A tryptophan in a loop near the C terminus of the target, a pyrroline-5-carboxylate reductase-like protein from Thermoprotei, lay at the site approached by a 117-residue nanobody. All structures and binding outcomes described here came from computation, and none was measured.

Target sequence: MKIMEDLTIGILGAGKIGSAIVRAIRLKYPSIHVIATARKDETLRNVKDLEVETTKDNNYAVNKSDVIILSVKPQHFPTVLRQVGIESWRDKVVISIMAGVKLSTLSTLLNNAEVYRAMPNINAIVYKSTTTIAENNGKSRELVENIFKTLGNVYWLPEEYLDIWTALVR

Starting nanobody: QVQLQESGGGLVQPGGSLRLSCAASGSTVSGNVVGWYRQAPGKQREPVAISLTDDLTGYAEPVKGRFTISRDNAQNKVYLQMNSLKPEDTAVYYCWLAVPGRPGFSWGQGTQVTVSS

Predicted complex (target, then binder):
């Protein structure tokens, strides 16, 4: 069993939501290794003072990480899939925060990854946000919960309630 | 063991109102996640409303602005106030409860709501 400080966490998409997650993780776990990606140098500046590894190479980030947080907009997900080799996802813990992308879709596209869906509400006070996570039969429940507890409260819900919650909690 | 019992369903005319009640025993409503879902004949169940706390609630789009979920922690009950009812709201309504941090959900037997002229 790995502890949080032994993990490498890759954040694909260090935009507004992704950088807030990086900041929360680094504040709670100052020794954890984080790799953050973005397409633009300006976006990577948002995490520059957090002592995390940055890159524009999503394939590198996935290969080096134990846990991947998919923080890209849903319309950019196909680009990520083309950039990352299909075998790079195998046996990874992948947590998607993309609205509307179902667990069944993630499982199909991410070749034997252990997939989760989480929906953080970043518009509240940042480190006291509410994150809802789709209930599944995954083995990494405590790990996934601990990651999002860095942001605030965490609630595990049936997947059909994630989309209703996202639309109403804004 | 948690038990939930819904009540308050019935026949109502379009535009009318009903208040559904869900009595909990074996666990408290306070501190837990509660919600309502519904199932019409021949359709898949669908979410209606959810309450994470007294102040943090969510609603499905077809019922937003018409339905209100609430709690009475002292009586250990959950309510669904349904206003401006439409024929498409006709369904069996189920209450459910989940304890944060534990797997699984408890649900009730349901109460029938029929909106018809």
């Amino acid at each position: 069993m790995k502890i949080m400080e032994d993990l490498t966490i890759g954040i694909l998409g260090a935009g507004k939501i992704g950088s807030a997650i990086v900041r929360a993780i680094r504040l709670k776990y100052p020794s954890i290794h984080v790799i953050a990606t973005a397409r633009k140098d300006e976006t990577l500046r948002n995490v520059k003072d957090l002592e995390v590894e940055t890159t524009k190479d999503n394939n590198y980030a996935v290969n080096k990480s134990d846990v991947i947080i998919l923080s890209v907009k849903p319309q950019h997900f196909p680009t990520v899939l083309r950039q990352v080799g299909i075998e790079s996802w195998r046996d990874k813990v992948v947590i998607s925060i993309m609205a509307g992308v179902k667990l069944s879709t993630l499982s199909t596209l991410l070749n034997n990854a252990e997939v989760y869906r989480a929906m953080p509400n970043i518009n509240a006070i940042v480190y006291k946000s509410t994150t809802t996570i789709a209930e599944n039969n995954g083995k990494s429940r405590e790990l996934v919960e601990n990651i999002f507890k860095t942001l605030g409260n965490v609630y595990w819900l049936p997947e059909e309630y994630l989309d209703i919650w996202t639309a109403l909690v804004r | 063991q948690v038990q939930l019992q819904e009540s308050g369903g019935g026949l109502v005319q379009p535009g009318g109102s009903l208040r559904l009640s869900c009595a909990a025993s074996g666990s408290t409503v306070s501190g837990n996640v509660v919600g309502w879902y519904r199932q019409a004949p021949g359709k898949q169940r669908e979410p209606v409303a959810i309450s994470l706390t007294d102040d943090l609630t969510g609603y499905a789009e077809p019922v937003k602005g018409r339905f209100t979920i609430s709690r009475d922690n002292a009586q250990n009950k959950v309510y669904l106030q349904m206003n401006s009812l439409k024929p498409e709201d006709t369904a069996v309504y189920y209450c459910w409860l989940a304890v944060p941090g534990r797997p699984g959900f408890s649900w009730g037997q349901g109460t029938q709501v029929t909106v018809s002229s």

Numbering is sequential along each chain rather than by an antibody scheme. Every swap was in the nanobody, and all residues cited above position 117 belong to the target. Each mutant was compared with its parent, the best design up to that point.

Initially, CDR2 residues Ile50, Leu52 and Leu56 packed against the tryptophan, target Trp165, while Val33 in CDR1 rested on target Tyr155. In CDR3, Trp96 hydrogen-bonded to target Tyr161, and Phe105 covered target Leu157 and Pro158.

## Mutant 1

The pair p.Val33Tyr and p.Thr57Glu was predicted to be deleterious. Val33 had packed on target Tyr155, and Thr57 in CDR2 had grazed Trp165. The mutant could not be placed reliably, so crowding by the larger tyrosine remained only a possible cause. The parent was kept.

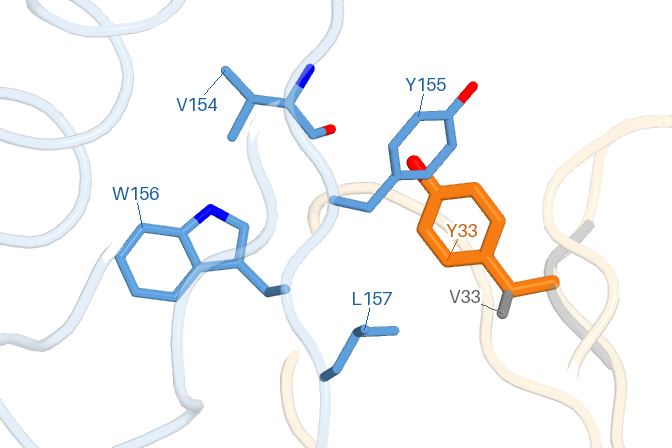
The p.Val33Tyr swap is overlaid on the parent's pose near target Tyr155 and Leu157, with the old side chain gray, the new one orange and target residues blue. Only one of the repeated predictions is pictured each time, with dashes for its possible hydrogen bonds; the text counts only contacts that most of the models share.

## Mutant 2

Together, p.Ile50Asn, p.Tyr59Trp, p.Trp96Phe and p.Pro103Tyr were neutral in the prediction. The pose shifted: Asn50 met target Ile164 instead of Leu157, Tyr161 and Trp165, and Trp59 reached Ala167. Phe96, lacking the indole NH, still packed on Tyr161 but lost the hydrogen bond, while Tyr103 found no lasting partner. New contacts, including a backbone bond from Gly101 to target Val154, may have offset the losses. The swaps were not retained.

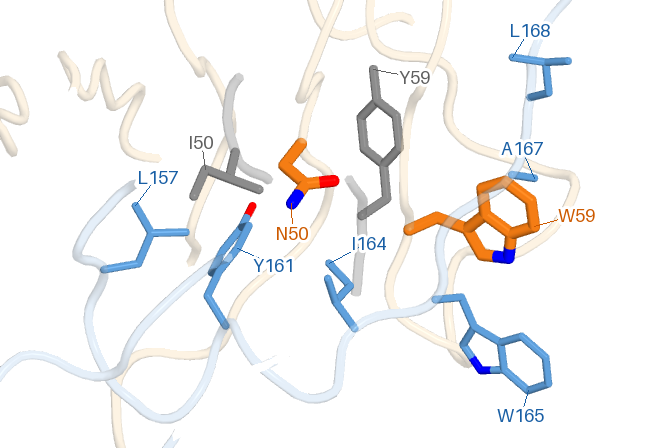
The swaps p.Ile50Asn and p.Tyr59Trp are shown with target Leu157, Tyr161, Ile164, Trp165 and Ala167.

## Mutant 3

A predicted loss followed the CDR2 swaps p.Leu52Tyr, p.Leu56Pro and p.Tyr59Ile. Both leucines had packed on target Trp165, and Leu52 also on Tyr155, whereas Tyr59 had only brushed Ile164. No dependable pose emerged. A bulky ring and a backbone-constraining proline may have fitted less well than flexible leucines, and the parent stood.

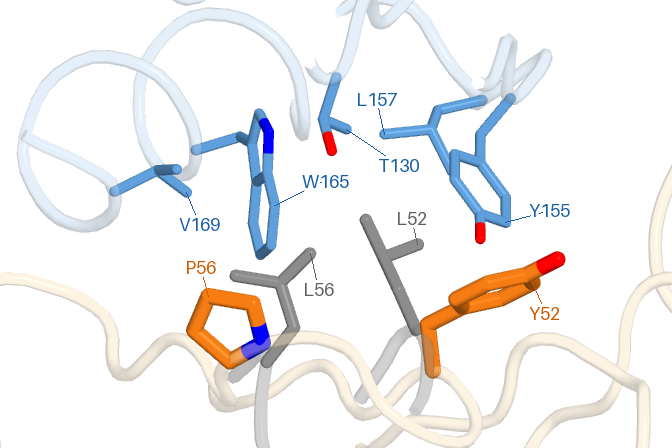
The swaps p.Leu52Tyr and p.Leu56Pro are superposed on the parent's pose beside target Tyr155 and Trp165.

## Mutant 4

With p.Pro100Asn and p.Arg102Lys in CDR3, the design came out ahead in the prediction. Neither old residue had held a steady contact; Asn100 made none either, and Lys102 merely skimmed target Arg141. Elsewhere, framework Tyr37 gained a hydrogen bond to target Glu160 and packing on Glu160 and Tyr161, while Ala60 left Ile164. The effect seemed indirect, perhaps through a change in loop shape. This mutant became the parent.

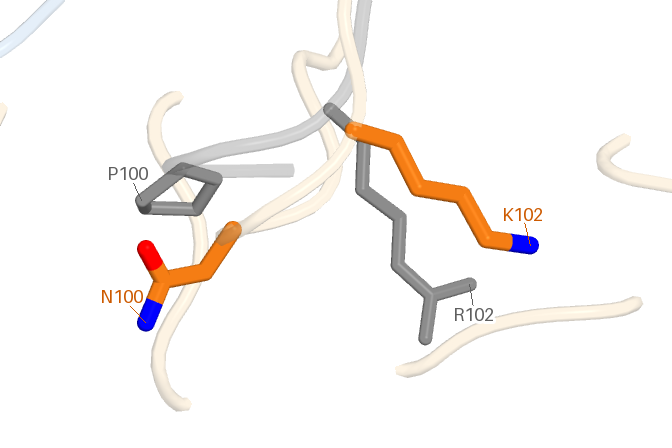
The swaps p.Arg102Lys and p.Pro100Asn are shown, with no target residue near enough to draw.

## Mutant 5

The set p.Leu52Asp, p.Gly58Phe, p.Trp96Val and p.Gly104His was predicted to be strongly deleterious. Leu52 had lain against target Tyr155, Leu157, Trp165 and Leu168, and Trp96 against Pro158 and Tyr161; both glycines were marginal contacts. No reliable pose was found. Placing a carboxylate on a hydrophobic patch and removing the indole were both plausible costs, and the set was discarded.

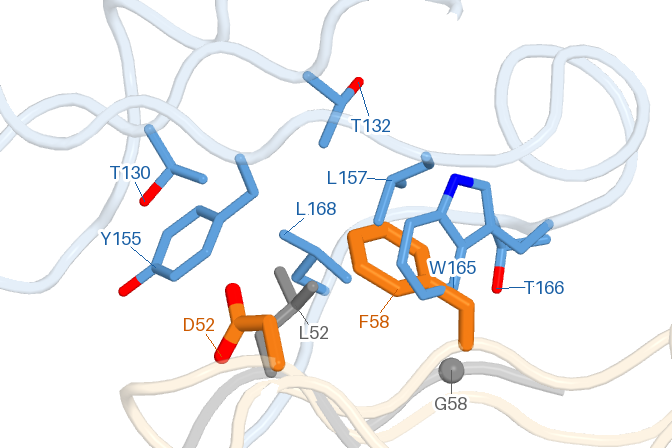
The swaps p.Leu52Asp and p.Gly58Phe are overlaid on the parent's pose near target Tyr155, Leu157, Trp165 and Leu168.

## Mutant 6

Combining p.Thr53Leu, p.Gly58Val and p.Lys102Arg gave a large predicted loss. The old residues had only lightly touched target Tyr155, Trp165 and Arg141, respectively, and the mutant had no trustworthy pose. Such faint contacts did not explain the result, although Gly58 may have left little room for a side chain. The parent remained.

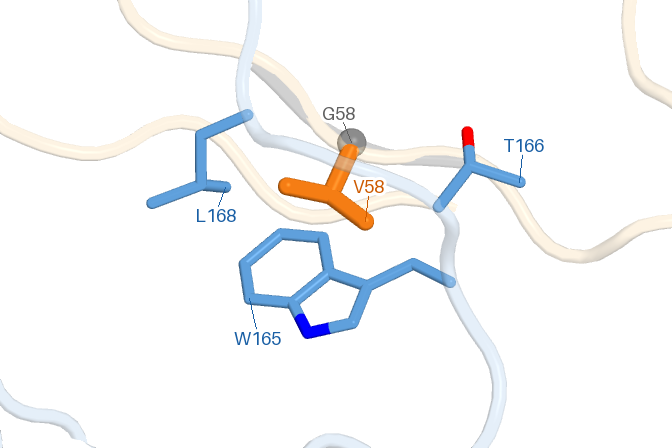
The p.Gly58Val swap is superposed on the parent's pose beside target Trp165, Thr166 and Leu168.

## Mutant 7

The mutant carrying p.Thr53Ser, p.Leu56Ile, p.Gly58Ala and p.Lys102Arg fell far behind in the prediction. All four positions had been in glancing contact, Leu56 with target Thr130 and Leu168 to Arg170. Despite the conservative chemistry, the complex could not be modelled with confidence, hinting that CDR2 was sensitive to small changes in shape. None of the swaps was kept.

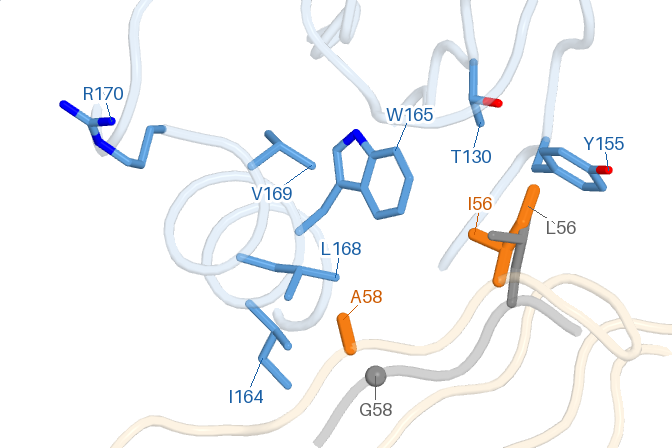
The swaps p.Leu56Ile and p.Gly58Ala are shown near target Thr130, Trp165, Leu168 and Val169.

## Mutant 8

A large predicted loss accompanied p.Leu52Val, p.Leu56Asn, p.Lys102Arg and p.Pro103Trp. Of the replaced residues, only Leu52 had packed closely, and the shorter valine may have failed to span target Tyr155 and Trp165. Without a credible pose, the changes at the three peripheral positions could not be excluded as causes. The parent was unchanged.

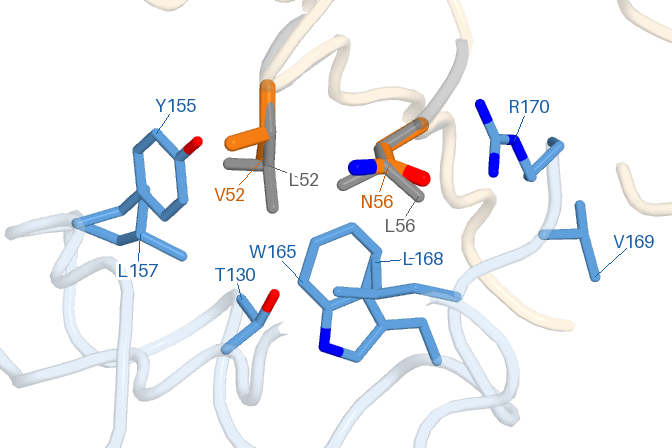
The swaps p.Leu52Val and p.Leu56Asn are overlaid on the parent's pose near target Tyr155, Trp165 and Leu168.

## Mutant 9

The trio p.Val33Ile, p.Thr53Pro and p.Ala98Lys was predicted to be beneficial. Ile33, one carbon larger than valine, kept target Tyr155 and added Leu157, while Pro53 turned a faint touch on Tyr155 into packing. In CDR3, where Ala98 had lacked a partner, Lys98 formed a salt bridge with target Glu135, hydrogen-bonded to the Trp156 backbone and packed on Pro158.

Asp54 also gained hydrogen bonds to target Thr130 and Asn153, although Leu52 left Leu157 and Trp96 left Pro158. Fuller packing and charge pairing probably both helped, and all three swaps were carried forward.

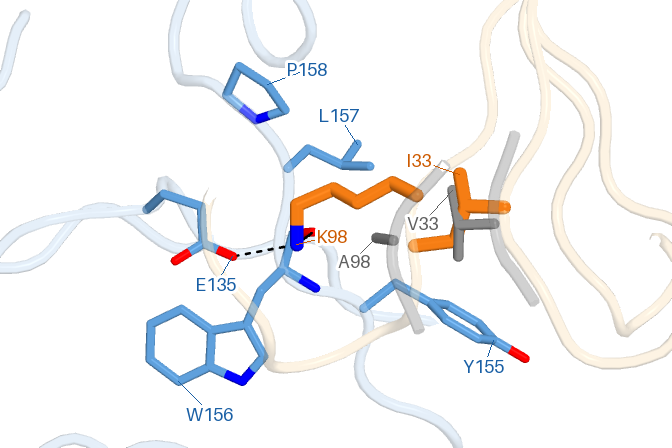
The swaps p.Val33Ile and p.Ala98Lys are shown with target Glu135, Tyr155, Trp156, Leu157 and Pro158.

## Mutant 10

Introducing p.Tyr59Asn, p.Val99Ile, p.Gly101Glu and p.Phe105Leu produced a predicted gain. Asn59 stayed marginal, Ile99 had no stable contact, and Leu105 packed on target Pro158 as phenylalanine had. Position 101 lost its backbone hydrogen bond to target Arg141, but Asn100 acquired one. Glu101 might have eased the new proximity of the positive Lys98 and Arg141, though the contacts gave no clear explanation. This design became the parent.

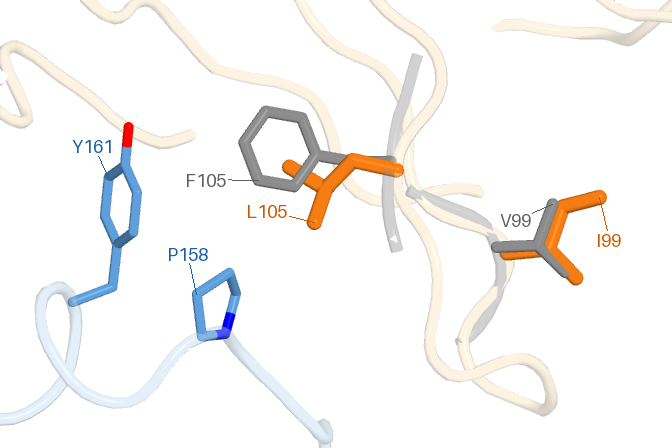
The swaps p.Phe105Leu and p.Val99Ile are shown with target Pro158 and Tyr161.

## Mutant 11

The swaps p.Thr57Arg, p.Lys102Arg and p.Leu105Val were predicted to be neutral. Arg57 lost the hydrogen bonds that threonine had made to the target Val169 backbone, Val105 only grazed Pro158, and position 102 stayed peripheral. Leu56 exchanged target Arg170 for Trp165, perhaps compensating. The parent was retained, but the result suggested that Arg102 alone had not caused the earlier large losses.

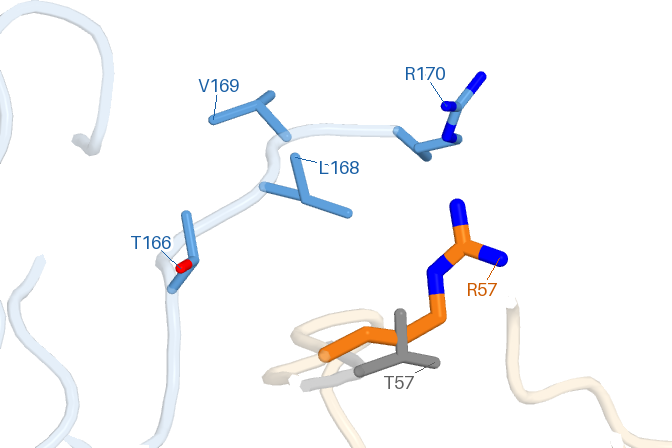
The p.Thr57Arg swap is shown beside target Thr166, Leu168, Val169 and Arg170.

## Mutant 12

With p.Asp55Tyr, p.Leu56Tyr, p.Gly58Arg and p.Leu105Ala, the design came out far behind in the prediction. Leu56 had packed on target Thr130, Leu168, Val169 and Arg170, whereas Tyr56 packed only on Trp165. Arg58 gained contacts with Ile164 and Trp165, but Tyr55 had no steady partner and Ala105 no longer reached Pro158. The new contacts apparently did not repay those lost, and the mutant was dropped.

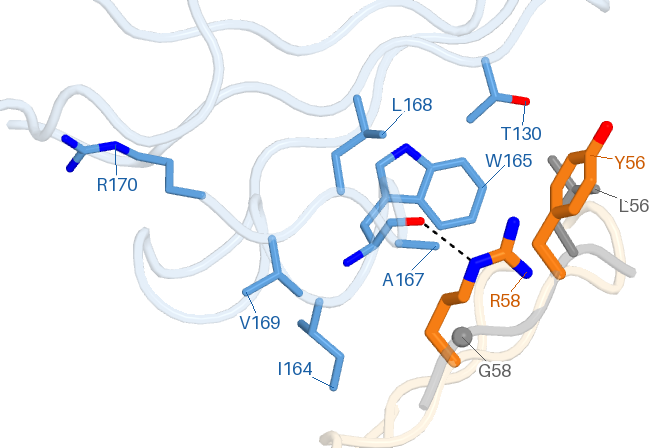
The swaps p.Leu56Tyr and p.Gly58Arg are shown with target Thr130, Ile164, Trp165 and Leu168 to Arg170.

## Mutant 13

The combination of p.Ile50Gln, p.Leu56Asp, p.Asn100Asp and p.Leu105Gln was strongly deleterious in the prediction. Three hydrophobic packing residues became polar, including Ile50, which had lain on target Leu157, Tyr161 and Trp165. Asn100 had hydrogen-bonded to the backbone of target Val154 and Trp156, and aspartate lacks its amide donor. No pose could be assigned with confidence, so these likely costs could not be separated. The parent was kept.

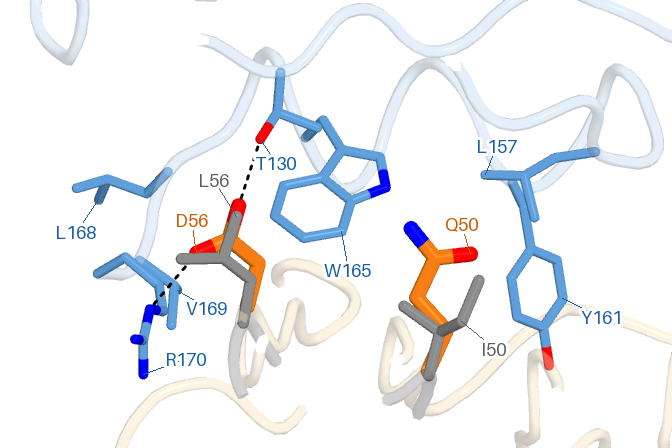
The swaps p.Leu56Asp and p.Ile50Gln are shown near target Leu157, Tyr161, Trp165 and Leu168.

## Mutant 14

The CDR3 swaps p.Lys98Leu, p.Glu101Arg and p.Leu105Tyr brought a large predicted loss. Leu98 could form neither the salt bridge to target Glu135 nor the side-chain hydrogen bond to Trp156. Arg101 paired with target Glu145 but sat near the like-charged Arg141, and Tyr105 lost Pro158. Asn100 also gave up contacts with Arg141, Val154 and Tyr155, suggesting a wider disturbance of the loop. The swaps were rejected.

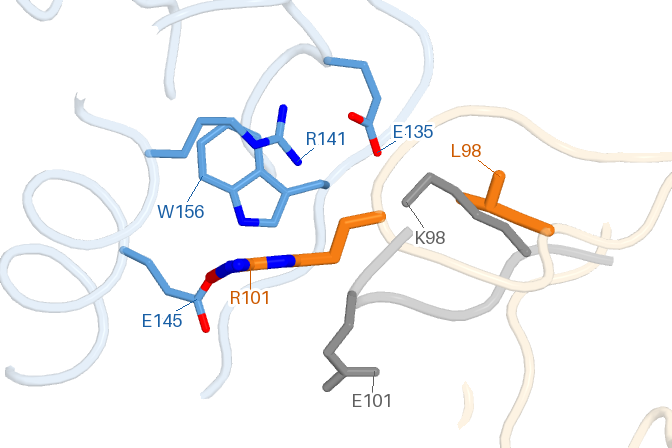
The swaps p.Lys98Leu and p.Glu101Arg are shown with target Glu135, Arg141, Glu145 and Trp156.

## Mutant 15

The adjacent swaps p.Leu56Tyr, p.Thr57Ser and p.Gly58Ile were predicted to be deleterious. Tyr56 kept target Thr130 and added Trp165 but left Leu168 to Arg170, and Ser57 lost the bonds to Val169. Ile58 packed on Ile164 and Trp165 while Ile50 lost Trp165, as though added bulk had displaced CDR2. The parent stood.

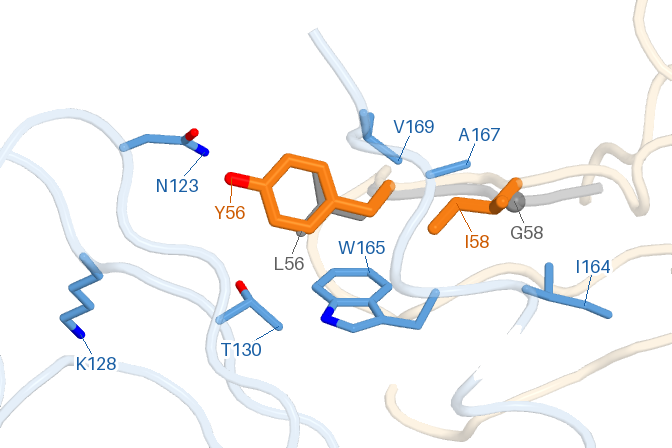
The swaps p.Leu56Tyr and p.Gly58Ile are shown with target Thr130, Ile164, Trp165 and Val169.

## Mutant 16

A large loss was predicted for p.Leu56Ile, p.Gly58Pro, p.Asn100Pro and p.Glu101Gly. Ile56 retained only target Thr130, Pro58 made no lasting contact, and Gly101 stayed marginal. Pro100, with no NH to donate, lost all of the asparagine's hydrogen bonds. Ile50, Asp54 and Lys98 also shed contacts, suggesting that both loops had loosened. The mutant was not carried forward.

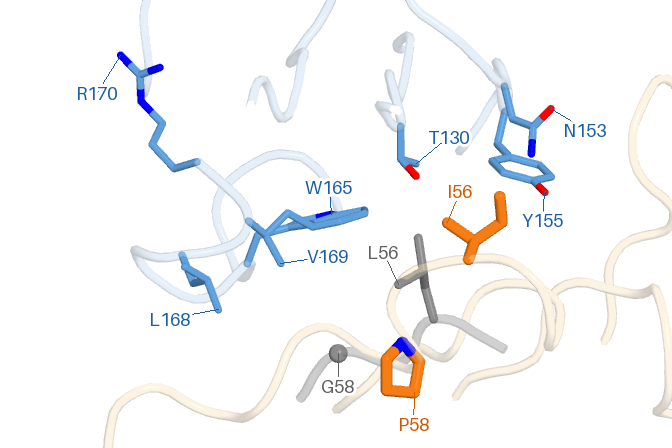
The swaps p.Leu56Ile and p.Gly58Pro are shown near target Thr130, Trp165, Leu168 and Val169.

## Final design and target preferences

Mutant 10 was the best design overall, combining its own swaps with those of mutants 4 and 9. It came out far ahead of the start in the prediction, with moderate confidence in the modelled interface.

Final nanobody: QVQLQESGGGLVQPGGSLRLSCAASGSTVSGNIVGWYRQAPGKQREPVAISLPDDLTGNAEPVKGRFTISRDNAQNKVYLQMNSLKPEDTAVYYCWLKINEKPGLSWGQGTQVTVSS

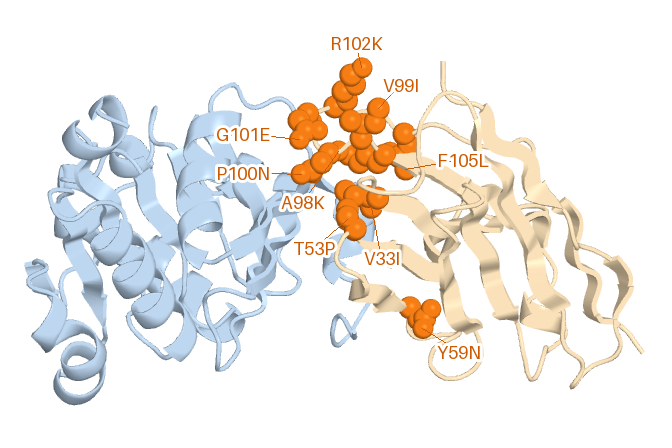
The final complex is shown with the target pale blue, the nanobody pale orange and side chains that differ from the start as orange spheres.

The predictions favored compact nonpolar side chains on the target's hydrophobic face: Ile33, Leu52 and Pro53 on Tyr155, Ile50 on Leu157, Tyr161 and Trp165, and Leu56 on Thr130 and Leu168 to Arg170. Around these, the best design placed aromatic Tyr37 and Trp96 against target Tyr161 and Leu105 on Pro158. Its polar anchors were a positive Lys98 for target Glu135, an Asn100 amide for the backbone of the Val154 to Trp156 strand, and Asp54 for Asn153. Positions 57, 59 and 102 appeared more tolerant.

The predictions argued against replacing nanobody Leu52, Leu56 or Gly58, since every mutant that did so fell behind, even with conservative substitutions. They also disfavored putting charge on the hydrophobic patch or removing the hydrogen-bond donors at positions 98 and 100. Because no swap was tested alone, these preferences remained inferences from combinations.